# A helical minibinder on the loop face of a Streptococcus NrdI-like protein

The surface this binder covers is built mostly from loops. One stretch is small and polar with a greasy residue in it, another offers proline and valine, and a third mixes polar residues with an acidic one. Short helical segments add aromatic surface and a positive charge. The target is a putative NrdI-like protein from Streptococcus, and the sequence shown may be one domain of it. NrdI proteins are small flavin-binding proteins that support ribonucleotide reduction. Nothing here has been tested at the bench: the structures and the binding outcomes alike are computed by a model.

Target sequence: MKVVFHTLTGQTKRFIQKLDLPSEAIVELSPVGQSPLLSEPFILILPTYNDNFDFVEDFLVENQTFCRGIIGIGNRNFGTDFCREARELSQEYHLPLLYELEFNGTEADINTVKGILRNES

Starting binder: GLSEERKVYLLMFFKILRKHSEVFKDVPESISAEDFLRMVLASPEMKKAFIMMSDGEWLKELEEELYN

In silico complex, binder last:
């Protein structure tokens, strides 16, 4: 099981580092890099704001058949836009919205996501 | 100075801030990433809003990179 993520401010990356995964299981999406092509199952972990990112959708168009679900990392200071991109991508691509958390996550969030990764493996 | 990747991420975040925060609505869309960061660092109001919508650690990293 791979984890594919994007980070804007570093919060998502800090959360993923707490999961203590092997480096080969982690794939970072970047707006300035090449979109990767995956051939194995993954969970998509995204920071979610009030804006959509074309490079994330470009990745999903190529890779959605291996995506097992989406986890949103948001900031409640965005109000009703909290986790909006994760919710919208979940609906558009018919992918499970598996979990939502704030900032770089609590210990409870870490334990929940570790459980999800084991269960979806 | 900021790396090209940092400039891209900062300007992507600036677009988000302009849509959500009244503090940033009058900042010109054409501002450079480094000029935007200098503006934020010089304004207690903008600095507070920036941290609220992201975090203080990221702003500290940006400041250190800007001046090194």
């Amino acid at each position: 099981m791979k984890v594919v993520f994007h980070t804007l401010t570093g919060q998502t990356k800090r959360f993923i580092q707490k999961l203590d995964l092997p480096s080969e299981a982690i794939v970072e999406l970047s707006p300035v890099g090449q979109s990767p092509l995956l051939s194995e199952p993954f969970i998509l972990i995204l920071p979610t704001y009030n804006d959509n990112f074309d490079f994330v959708e470009d990745f999903l168009v190529e890779n959605q058949t291996f995506c097992r679900g989406i986890i949103g990392i948001g900031n409640r200071n965005f109000g009703t836009d909290f986790c909006r991109e994760a919710r919208e991508l979940s609906q558009e691509y018919h992918l499970p919205l598996l979990y939502e958390l704030e900032f770089n996550g609590t210990e409870a969030d870490i334990n929940t996501v570790k459980g999800i990764l084991r269960n979806e493996s | 100075g900021l790396s090209e990747e940092r400039k891209v991420y900062l300007l992507m975040f600036f677009k988000i801030l302009r849509k959500h925060s009244e503090v940033f609505k009058d900042v010109p869309e054409s501002i450079s990433a480094e000029d935007f960061l200098r503006m934020v660092l010089a304004s207690p109001e903008m600095k507070k809003a920036f941290i609220m919508m992201s975090d203080g650690e990221w702003l500290k990293e940006l400041e250190e990179e800007l001046y090194n």

On the target, the first stretch is H6, T7, L8, T9 and G10, with Q11 and R14 on the helix that follows. The second is L29, S30, P31 and V32, beside E28. The third is T48, Y49 and N50, near D51. N75, N77, F78, D81 and R84 complete the main surface. The binder lays its helix 1 across much of this: E5 and V8 near V32, Y9 and M12 over L8 and P31, F13 on L8 and T9, I16 against Y49 and F78, and K19 paired with D51. Helix 3 brings M52 and M53 to N75 and N77. The loop after it places D55 by Q11 and R14, and W58 on helix 4 covers T9. Each trial below alters the best design so far, called the incumbent.

Trial 1. The substitutions are M53F and W58F. M53, on helix 3, lies against the target's N77 and F78, and its backbone hydrogen-bonds to N75. W58, on helix 4, rests on T9. Together, M53F and W58F are predicted to strengthen binding to the target, and both are carried forward. F53 still covers N77 and F78, though the backbone bond to N75 is gone, and F58 still sits on T9. Elsewhere the binder's Y9 gains a hydrogen bond to S30, and E61 forms a salt bridge with R14. An aromatic ring at 53 may suit the aromatic F78, but the two changes are not separated.

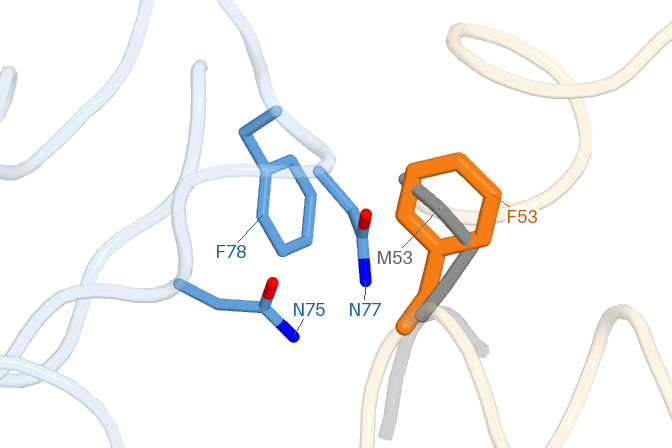
M53F in close-up, with the old side chain gray, the new one orange, and the target's N75, N77 and F78 blue. Each close-up shows one of several predicted models, with close polar atoms joined by dashes; the text goes by what most predictions agree on, which may be fewer bonds.

Trial 2. The substitutions are E5A and E61L. E5, on helix 1, rests against the target's V32, while E61, on helix 4, holds a salt bridge with R14. With E5A and E61L, this binder is predicted to grip the target worse, so the incumbent stands. Neither A5 nor L61 keeps a steady contact with the target. Leucine carries no charge to pair with the positive R14, which probably contributes, although the loss of E5 could matter as well.

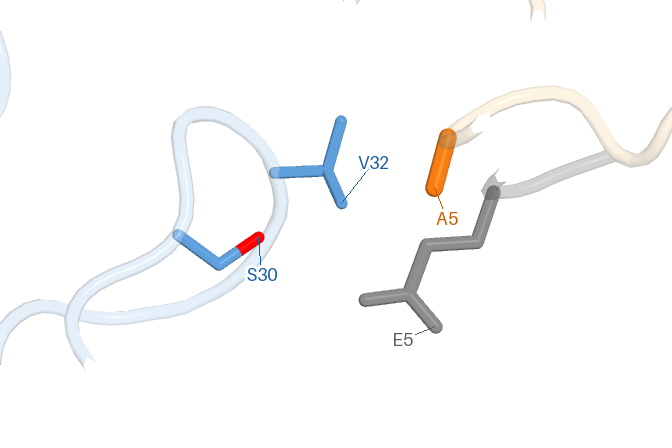
E5A in close-up, with the target's S30 and V32.

Trial 3. The substitution is I16L, on helix 1. I16 nestles against the target's Y49 and F78. Tagged I16L, the binder is now predicted to bind the target less readily, and isoleucine stays. L16 keeps Y49 but loses F78, and the salt bridge between the binder's E61 and the target's R14 disappears too. The two side chains are equally greasy and equal in size but branch differently, so the likely issue is how the new shape meets F78 in this particular design.

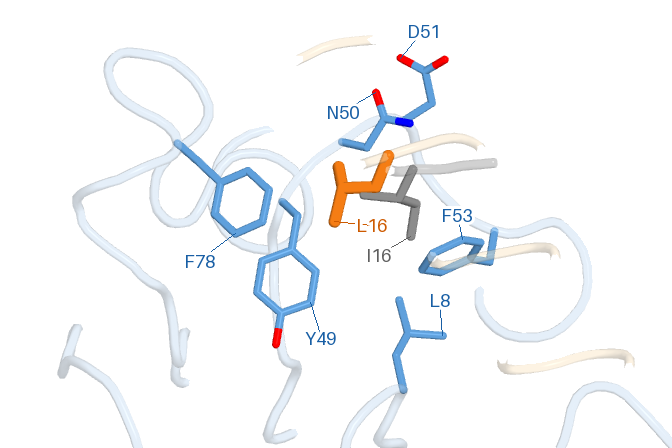
I16L in close-up, with the target's L8, Y49, N50, D51, F53 and F78.

Trial 4. The substitutions are Y9D and D55E. Y9, on helix 1, hydrogen-bonds to the target's S30 and covers P31. D55, in the loop before helix 4, hydrogen-bonds to Q11 and forms a salt bridge with R14. With Y9D and D55E in place, predicted binding to the target is weaker than for the incumbent, which is kept. D9 leans on L8 instead, and E55 swings to F103, leaving Q11 and R14. F53 regains a backbone hydrogen bond to N75, while E5 lets go of V32. A charged D9 beside greasy L8 is a plausible cost, as is the lost charge pairing at R14.

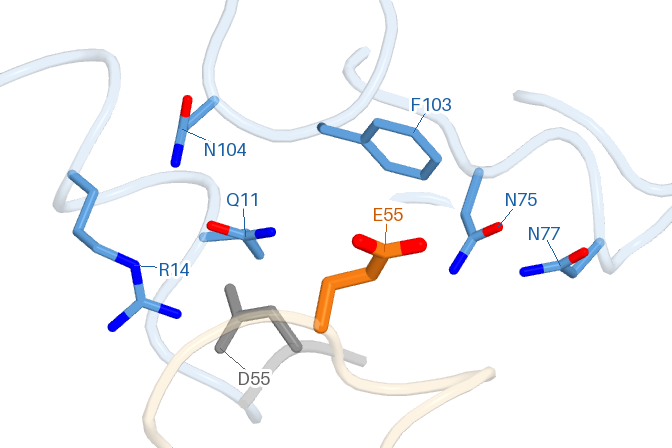
D55E in close-up, with the target's Q11, R14, N75, N77, F103 and N104.

Trial 5. The substitution is Y9N. Y9 still makes its hydrogen bond to the target's S30 and covers P31. Y9N versus the incumbent: predicted equivalent, and the incumbent is retained. N9 exchanges those contacts for L8, and the binder's E5 now lies close to the target's E28, a pairing of like charges. On contacts alone one might expect a loss, so they do not explain the tie. Asparagine is at least uncharged, unlike the aspartate tried at this position.

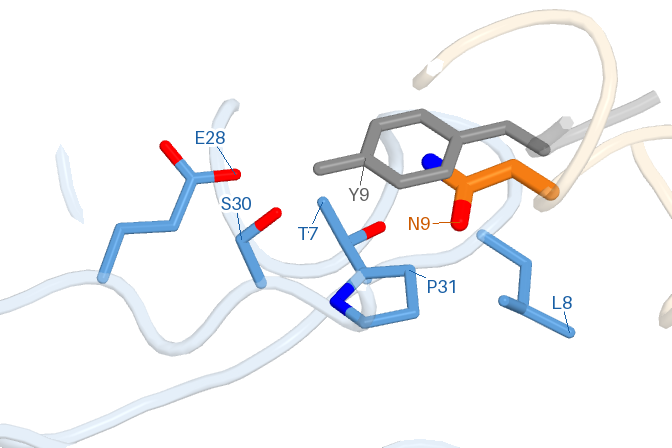
Y9N in close-up, with the target's T7, L8, E28, S30 and P31.

Trial 6. The substitution is F53W, on helix 3. F53 covers the target's N77 and F78. The F53W variant is predicted to lose affinity for the target, and phenylalanine stays. W53 touches the same pair of residues, but the binder's I16 loses F78 and K19 loses its salt bridge with D51. Tryptophan is larger than phenylalanine, and its extra bulk may disturb these neighbors.

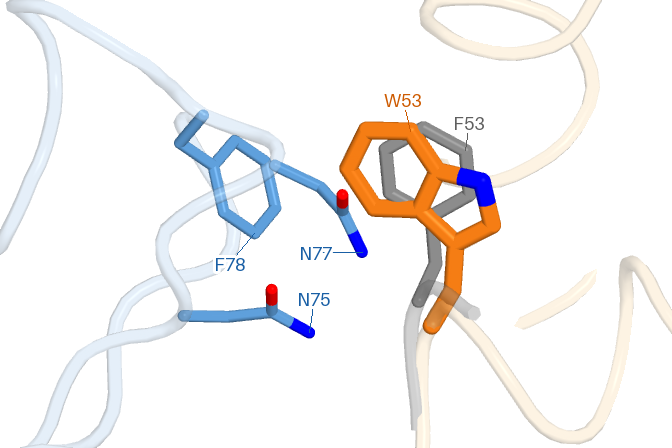
F53W in close-up, with the target's N75, N77 and F78.

Trial 7. The substitutions are F13L, K19R and F53N. F13, on helix 1, covers the target's T9. K19, further along the same helix, touches N50 and pairs with D51. F53 covers N77 and F78. Together, F13L, K19R and F53N are predicted to weaken binding to the target by a large margin, and none is kept. The model does not settle on a reliable placement for the binder, so no new contacts can be read. Putting a polar asparagine where an aromatic ring met F78 is a plausible contributor, but the three changes cannot be told apart.

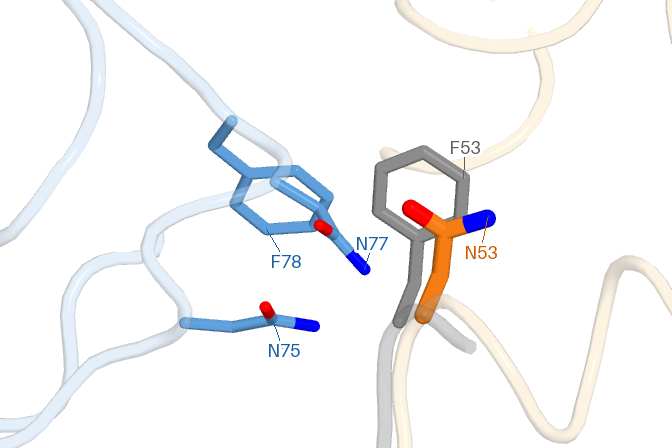
F53N in close-up, with the target's N75, N77 and F78.

Trial 8. The substitutions are Y9Q, F13T and K19S, all on helix 1. Y9 reaches the target's S30 and P31, F13 covers T9, and K19 touches N50 and pairs with D51. With Y9Q, F13T and K19S, this binder is predicted to grip the target worse, and the incumbent remains. Q9 only grazes L8, T13 only skims L8 and T9, and S19 makes slight contact with N50. D55 gains a hydrogen bond to T9, but E5 loses V32. The smaller side chains probably cover less of the target, and serine has no charge to offer D51. Which change costs most is unknown.

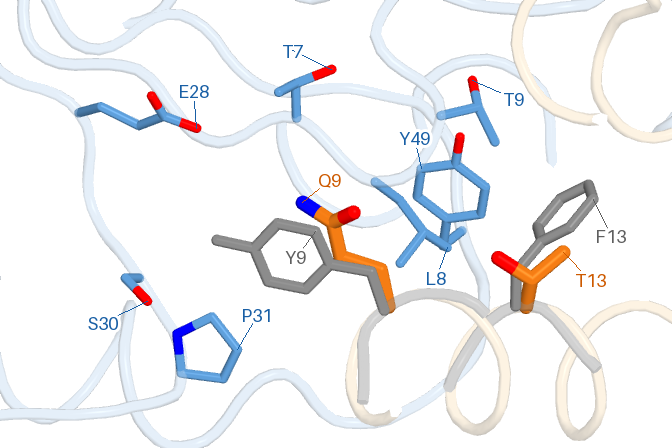
Y9Q and F13T in close-up, with the target's T7, L8, T9, E28, S30, P31 and Y49.

Trial 9. The substitutions are Y9N, E34D and F58S. Y9 reaches the target's S30 and P31, E34 on helix 2 has no steady contact, and F58 on helix 4 rests on T9. Tagged Y9N, E34D and F58S, the binder is now predicted to bind the target more readily, and all three join the incumbent. The side chain of N9 hydrogen-bonds to the backbone of T7 and touches L8 and P31. S58 hydrogen-bonds to the backbone of T9 and to R14, while still resting on T9. D34 remains without steady contact. Elsewhere E5 meets S30, F50 meets T9, and R6 hydrogen-bonds to the backbone of T9. A small polar serine seems well matched to this polar patch. Since Y9N alone made no difference earlier, the gain may need F58S or the combination, but that is not isolated.

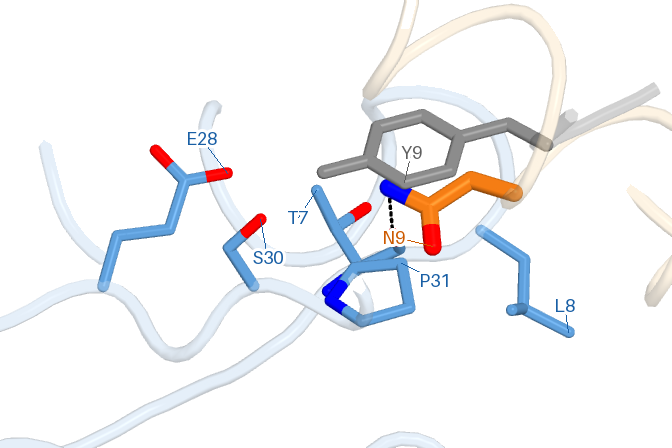
Y9N in close-up, as made alongside E34D and F58S, with the target's T7, L8, E28, S30 and P31.

Trial 10. The substitutions are E4D and R6S, near the start of helix 1. E4 just grazes the target's V32, and R6 hydrogen-bonds to the backbone of T9. With E4D and R6S in place, predicted binding to the target is about the same as for the incumbent, which is left unaltered. D4 grazes V32 just as E4 did, S6 has no steady contact, and the binder's E57 loses a salt bridge with R14. Aspartate keeps glutamate's charge, so little change at position 4 is unsurprising. The tie also hints that the R6 bond contributes little.

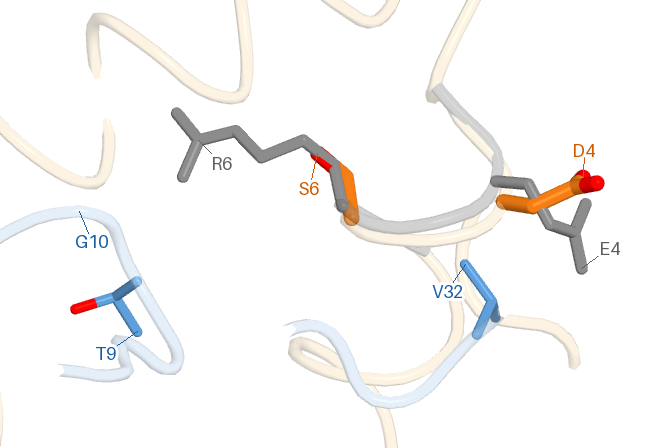
E4D and R6S in close-up, with the target's T9, G10 and V32.

Trial 11. The substitutions are F13I and S58Y. F13 covers the target's L8 and T9, while S58 hydrogen-bonds to the backbone of T9 and to R14. F13I and S58Y versus the incumbent: predicted much weaker, and neither is adopted. I13 still touches L8 and T9. Y58 rests on T9 and hydrogen-bonds to the backbone of L8, but loses R14. Around them, E5 moves from S30 to P31, R6 loses its bond to T9, N9 loses P31, H20 meets D81, and K19 comes near the like-charged R84. Losing serine's polar link to R14 may be part of the cost, though the contacts hardly account for so large a drop.

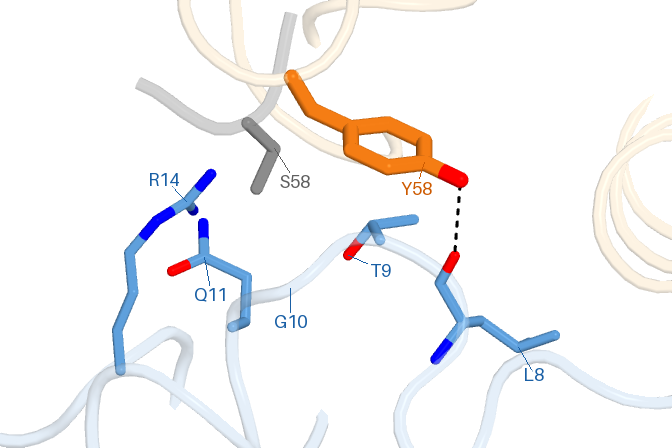
S58Y in close-up, with the target's L8, T9, G10, Q11 and R14.

Trial 12. The substitutions are N9Y and F13W. N9 hydrogen-bonds to the backbone of the target's T7 and touches L8 and P31, and F13 covers L8 and T9. The variant with N9Y and F13W is predicted to lose a great deal of affinity for the target, so N9 and F13 stay. The model finds no placement it trusts, leaving no contacts to interpret. Two larger side chains on neighboring parts of helix 1 may crowd the surface, but their effects are not separated.

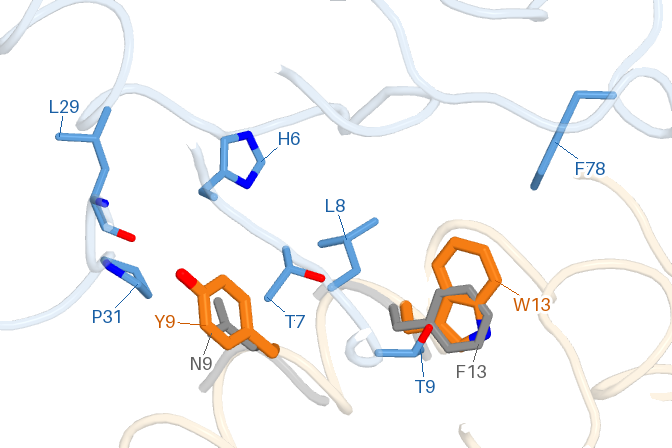
N9Y and F13W in close-up, with the target's H6, T7, L8, T9, L29, P31 and F78.

Trial 13. The substitutions are N9H and M52A. N9 bonds to the backbone of T7 and touches L8 and P31 on the target. M52, on helix 3, makes backbone hydrogen bonds to N75 and N77, and its side chain lies on N77. N9H and M52A together are predicted to weaken binding to the target, and the incumbent holds. H9 reproduces the contacts of N9. A52 keeps the backbone bonds but loses the side-chain contact with N77. R6 also loses its bond to T9, and M12 leaves F55. The much smaller alanine is the more visible loss, though N9H is not cleared.

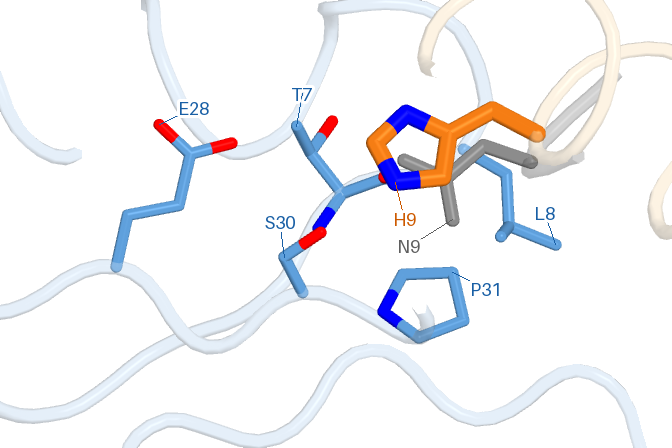
N9H in close-up, with the target's T7, L8, E28, S30 and P31.

Trial 14. The substitution is I16L, tested again now that positions 9, 34 and 58 have changed. I16 touches the target's Y49 and F78. With I16L, this binder is now predicted to grip the target better, and leucine is carried forward. This time L16 keeps F78 and also meets T48 and N50. N9 gains contact with H6, including a hydrogen bond. K19 gives up its salt bridge with D51 and rests on D81, while H20 loses N50 and F50 loses T9. Keeping the greasy contact with F78, which was lost in the earlier attempt, probably helps; the value of leucine here depends on its surroundings.

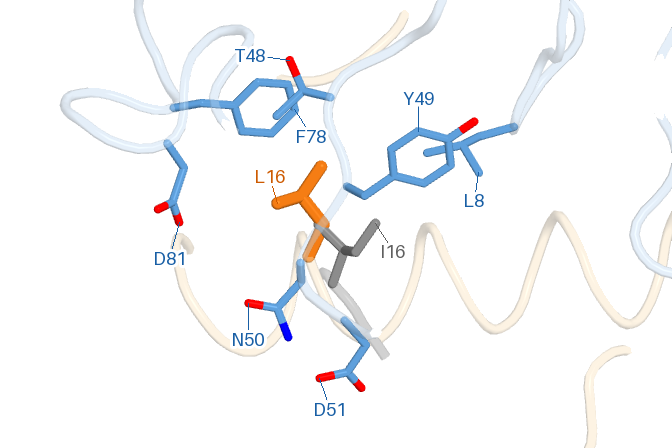
I16L in close-up, with the target's L8, T48, Y49, N50, D51, F78 and D81.

Trial 15. The substitutions are V8A and K15M, both on helix 1. V8 sits against the target's P31, and K15 lightly brushes N50 and D51. Tagged V8A and K15M, the binder is predicted to bind the target as before, and the incumbent is kept without them. A8 still meets P31, and M15 still brushes N50. E5 loses a hydrogen bond to S30, and K19 loses D81. K15 had only slight contact to begin with, which may be why removing its charge costs little.

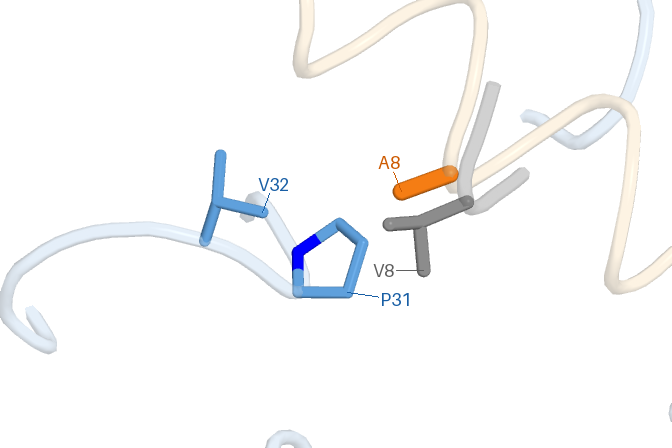
V8A in close-up, with the target's P31 and V32.

Trial 16. The substitutions are L16K and H20Q. L16 touches the target's T48, N50 and F78. H20, one turn further along helix 1, meets F78 and D81 and hydrogen-bonds to D81. With L16K and H20Q in place, predicted binding to the target is far weaker than for the incumbent, which stays. No dependable placement emerges, so the new contacts are unknown. A charged lysine is a poor replacement for a greasy side chain against F78, and that is a likely factor, although H20Q may add to the loss.

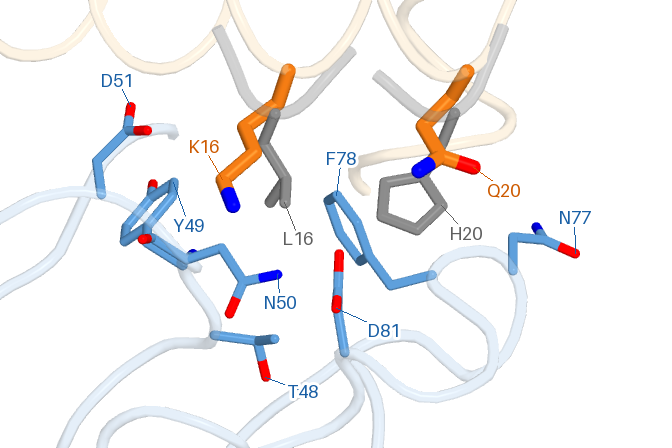
L16K and H20Q in close-up, with the target's T48, Y49, N50, D51, N77, F78 and D81.

Trial 17. The substitutions are K15M and L62F. K15 lightly brushes the target's N50 and D51, and L62, on helix 4, has no steady contact. K15M and L62F versus the incumbent: predicted stronger, and both are carried forward. M15 still brushes N50, while F62 now rests on T9. N9 loses its contact with H6, though not through any change at position 9, and S54 loses a hydrogen bond to T9. The larger aromatic side chain reaching T9 is the clearest gain, but the pair was tested together.

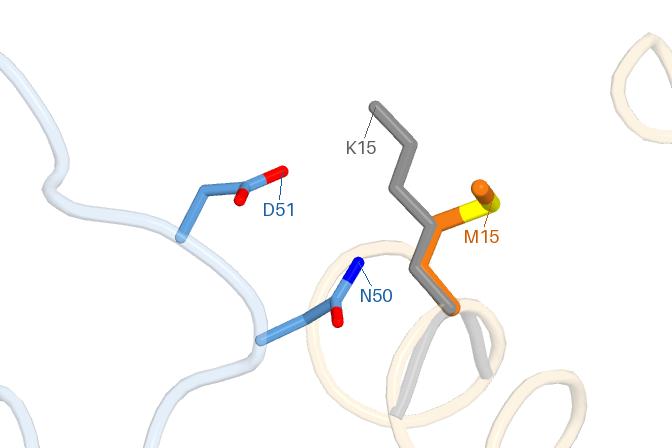
K15M in close-up, with the target's N50 and D51.

Trial 18. The substitution is F62V, on helix 4. F62 rests on the target's T9. The F62V variant is predicted to lose much of its affinity for the target, so phenylalanine stays. V62 has no steady contact. L16 gains Y49 but loses T48, M52 gains N77, and M12 loses H6 and Y49. Valine is smaller and has no aromatic ring, so it probably cannot cover T9 as phenylalanine does. That alone does not explain the size of the drop, since L62 made no steady contact either.

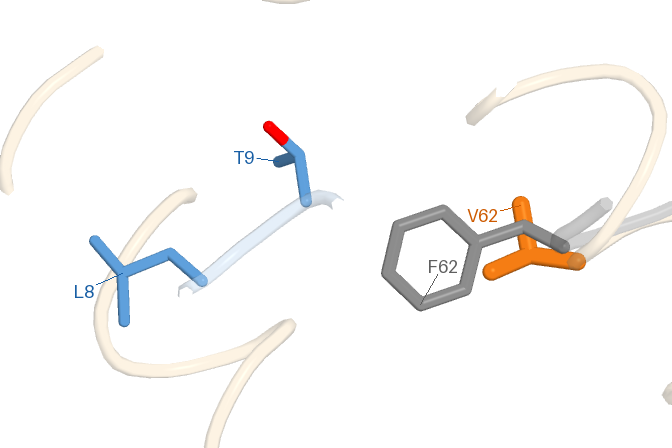
F62V in close-up, with the target's L8 and T9.

Trial 19. The substitutions are F13A and L16F, both on helix 1. F13 covers the target's L8 and T9, and L16 touches T48, N50 and F78. F13A and L16F together are predicted to weaken binding to the target severely, and neither is taken up. A13 merely skims L8 and T9. F16 meets T48, Y49, N50, F78 and D81, K19 gains N50, and S54 gains a hydrogen bond to T9. The broader contacts of F16 do not rescue the design, so the loss of the large aromatic side chain at 13 is a reasonable suspect, though not an isolated one.

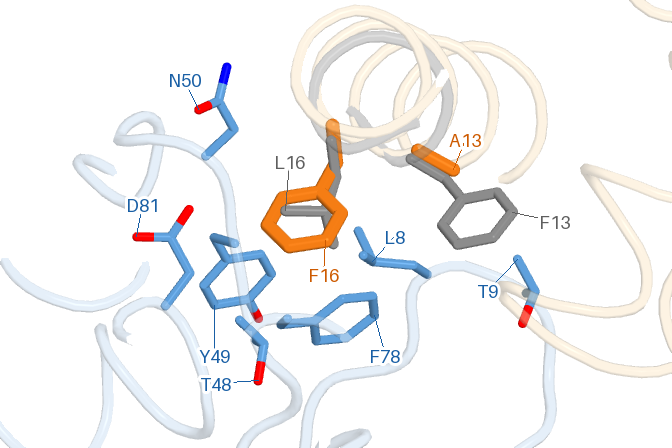
F13A and L16F in close-up, with the target's L8, T9, T48, Y49, N50, F78 and D81.

The best design overall is the incumbent left by trial 17. Relative to the start it carries Y9N, K15M, I16L, E34D, M53F, W58S and L62F, and its predicted binding is far stronger.

Final binder: GLSEERKVNLLMFFMLLRKHSEVFKDVPESISADDFLRMVLASPEMKKAFIMFSDGESLKEFEEELYN

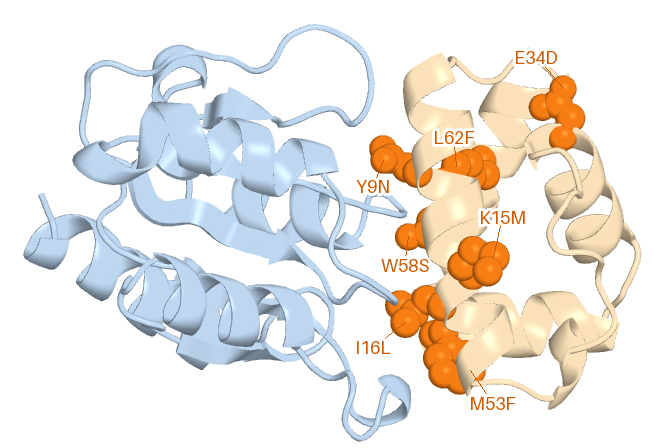
The whole final complex, with the target pale blue, the binder pale orange, and the side chains that differ from the start shown as orange spheres.

What this target wants from a binder, as far as the predictions go, is a greasy helix 1 edged with polar and charged residues, plus a second group of contacts around T9 and R14. At position 13, they favor phenylalanine over L8 and T9: leucine, threonine, isoleucine, tryptophan and alanine all appear in weaker variants, though always beside other changes. At 16, a greasy side chain facing F78 is favored. Leucine is preferred in the later design but not in the earlier one, and lysine and phenylalanine appear only in much weaker pairs. Position 53 favors phenylalanine against N77 and F78; tryptophan alone is predicted to be worse, and asparagine falls within a much weaker set.

Around T9, position 62 gives the clearest single lesson, since changing phenylalanine to valine alone is predicted to cost a great deal. Position 58 seems to suit a small polar serine that can bond to T9 and R14, although no trial isolates it. Acidic residues suit the positive R14: D55 and E61 both pair with it in the final model, and the variants that altered them are predicted to be weaker, again in company. At position 9, asparagine can bond to T7 and H6, yet alone it only matched tyrosine, so its value probably depends on context. K19 and H20 both meet the acidic D81, and changes to either appear only in weaker combinations.

Positions 4, 6, 8 and 15 look more forgiving, at least for the changes tried. The predictions advise against placing a charge opposite F78, shrinking the aromatic residues at 13 and 62, or giving up the acidic partners of R14. They also suggest retesting a substitution once its neighbors have changed, as position 16 shows.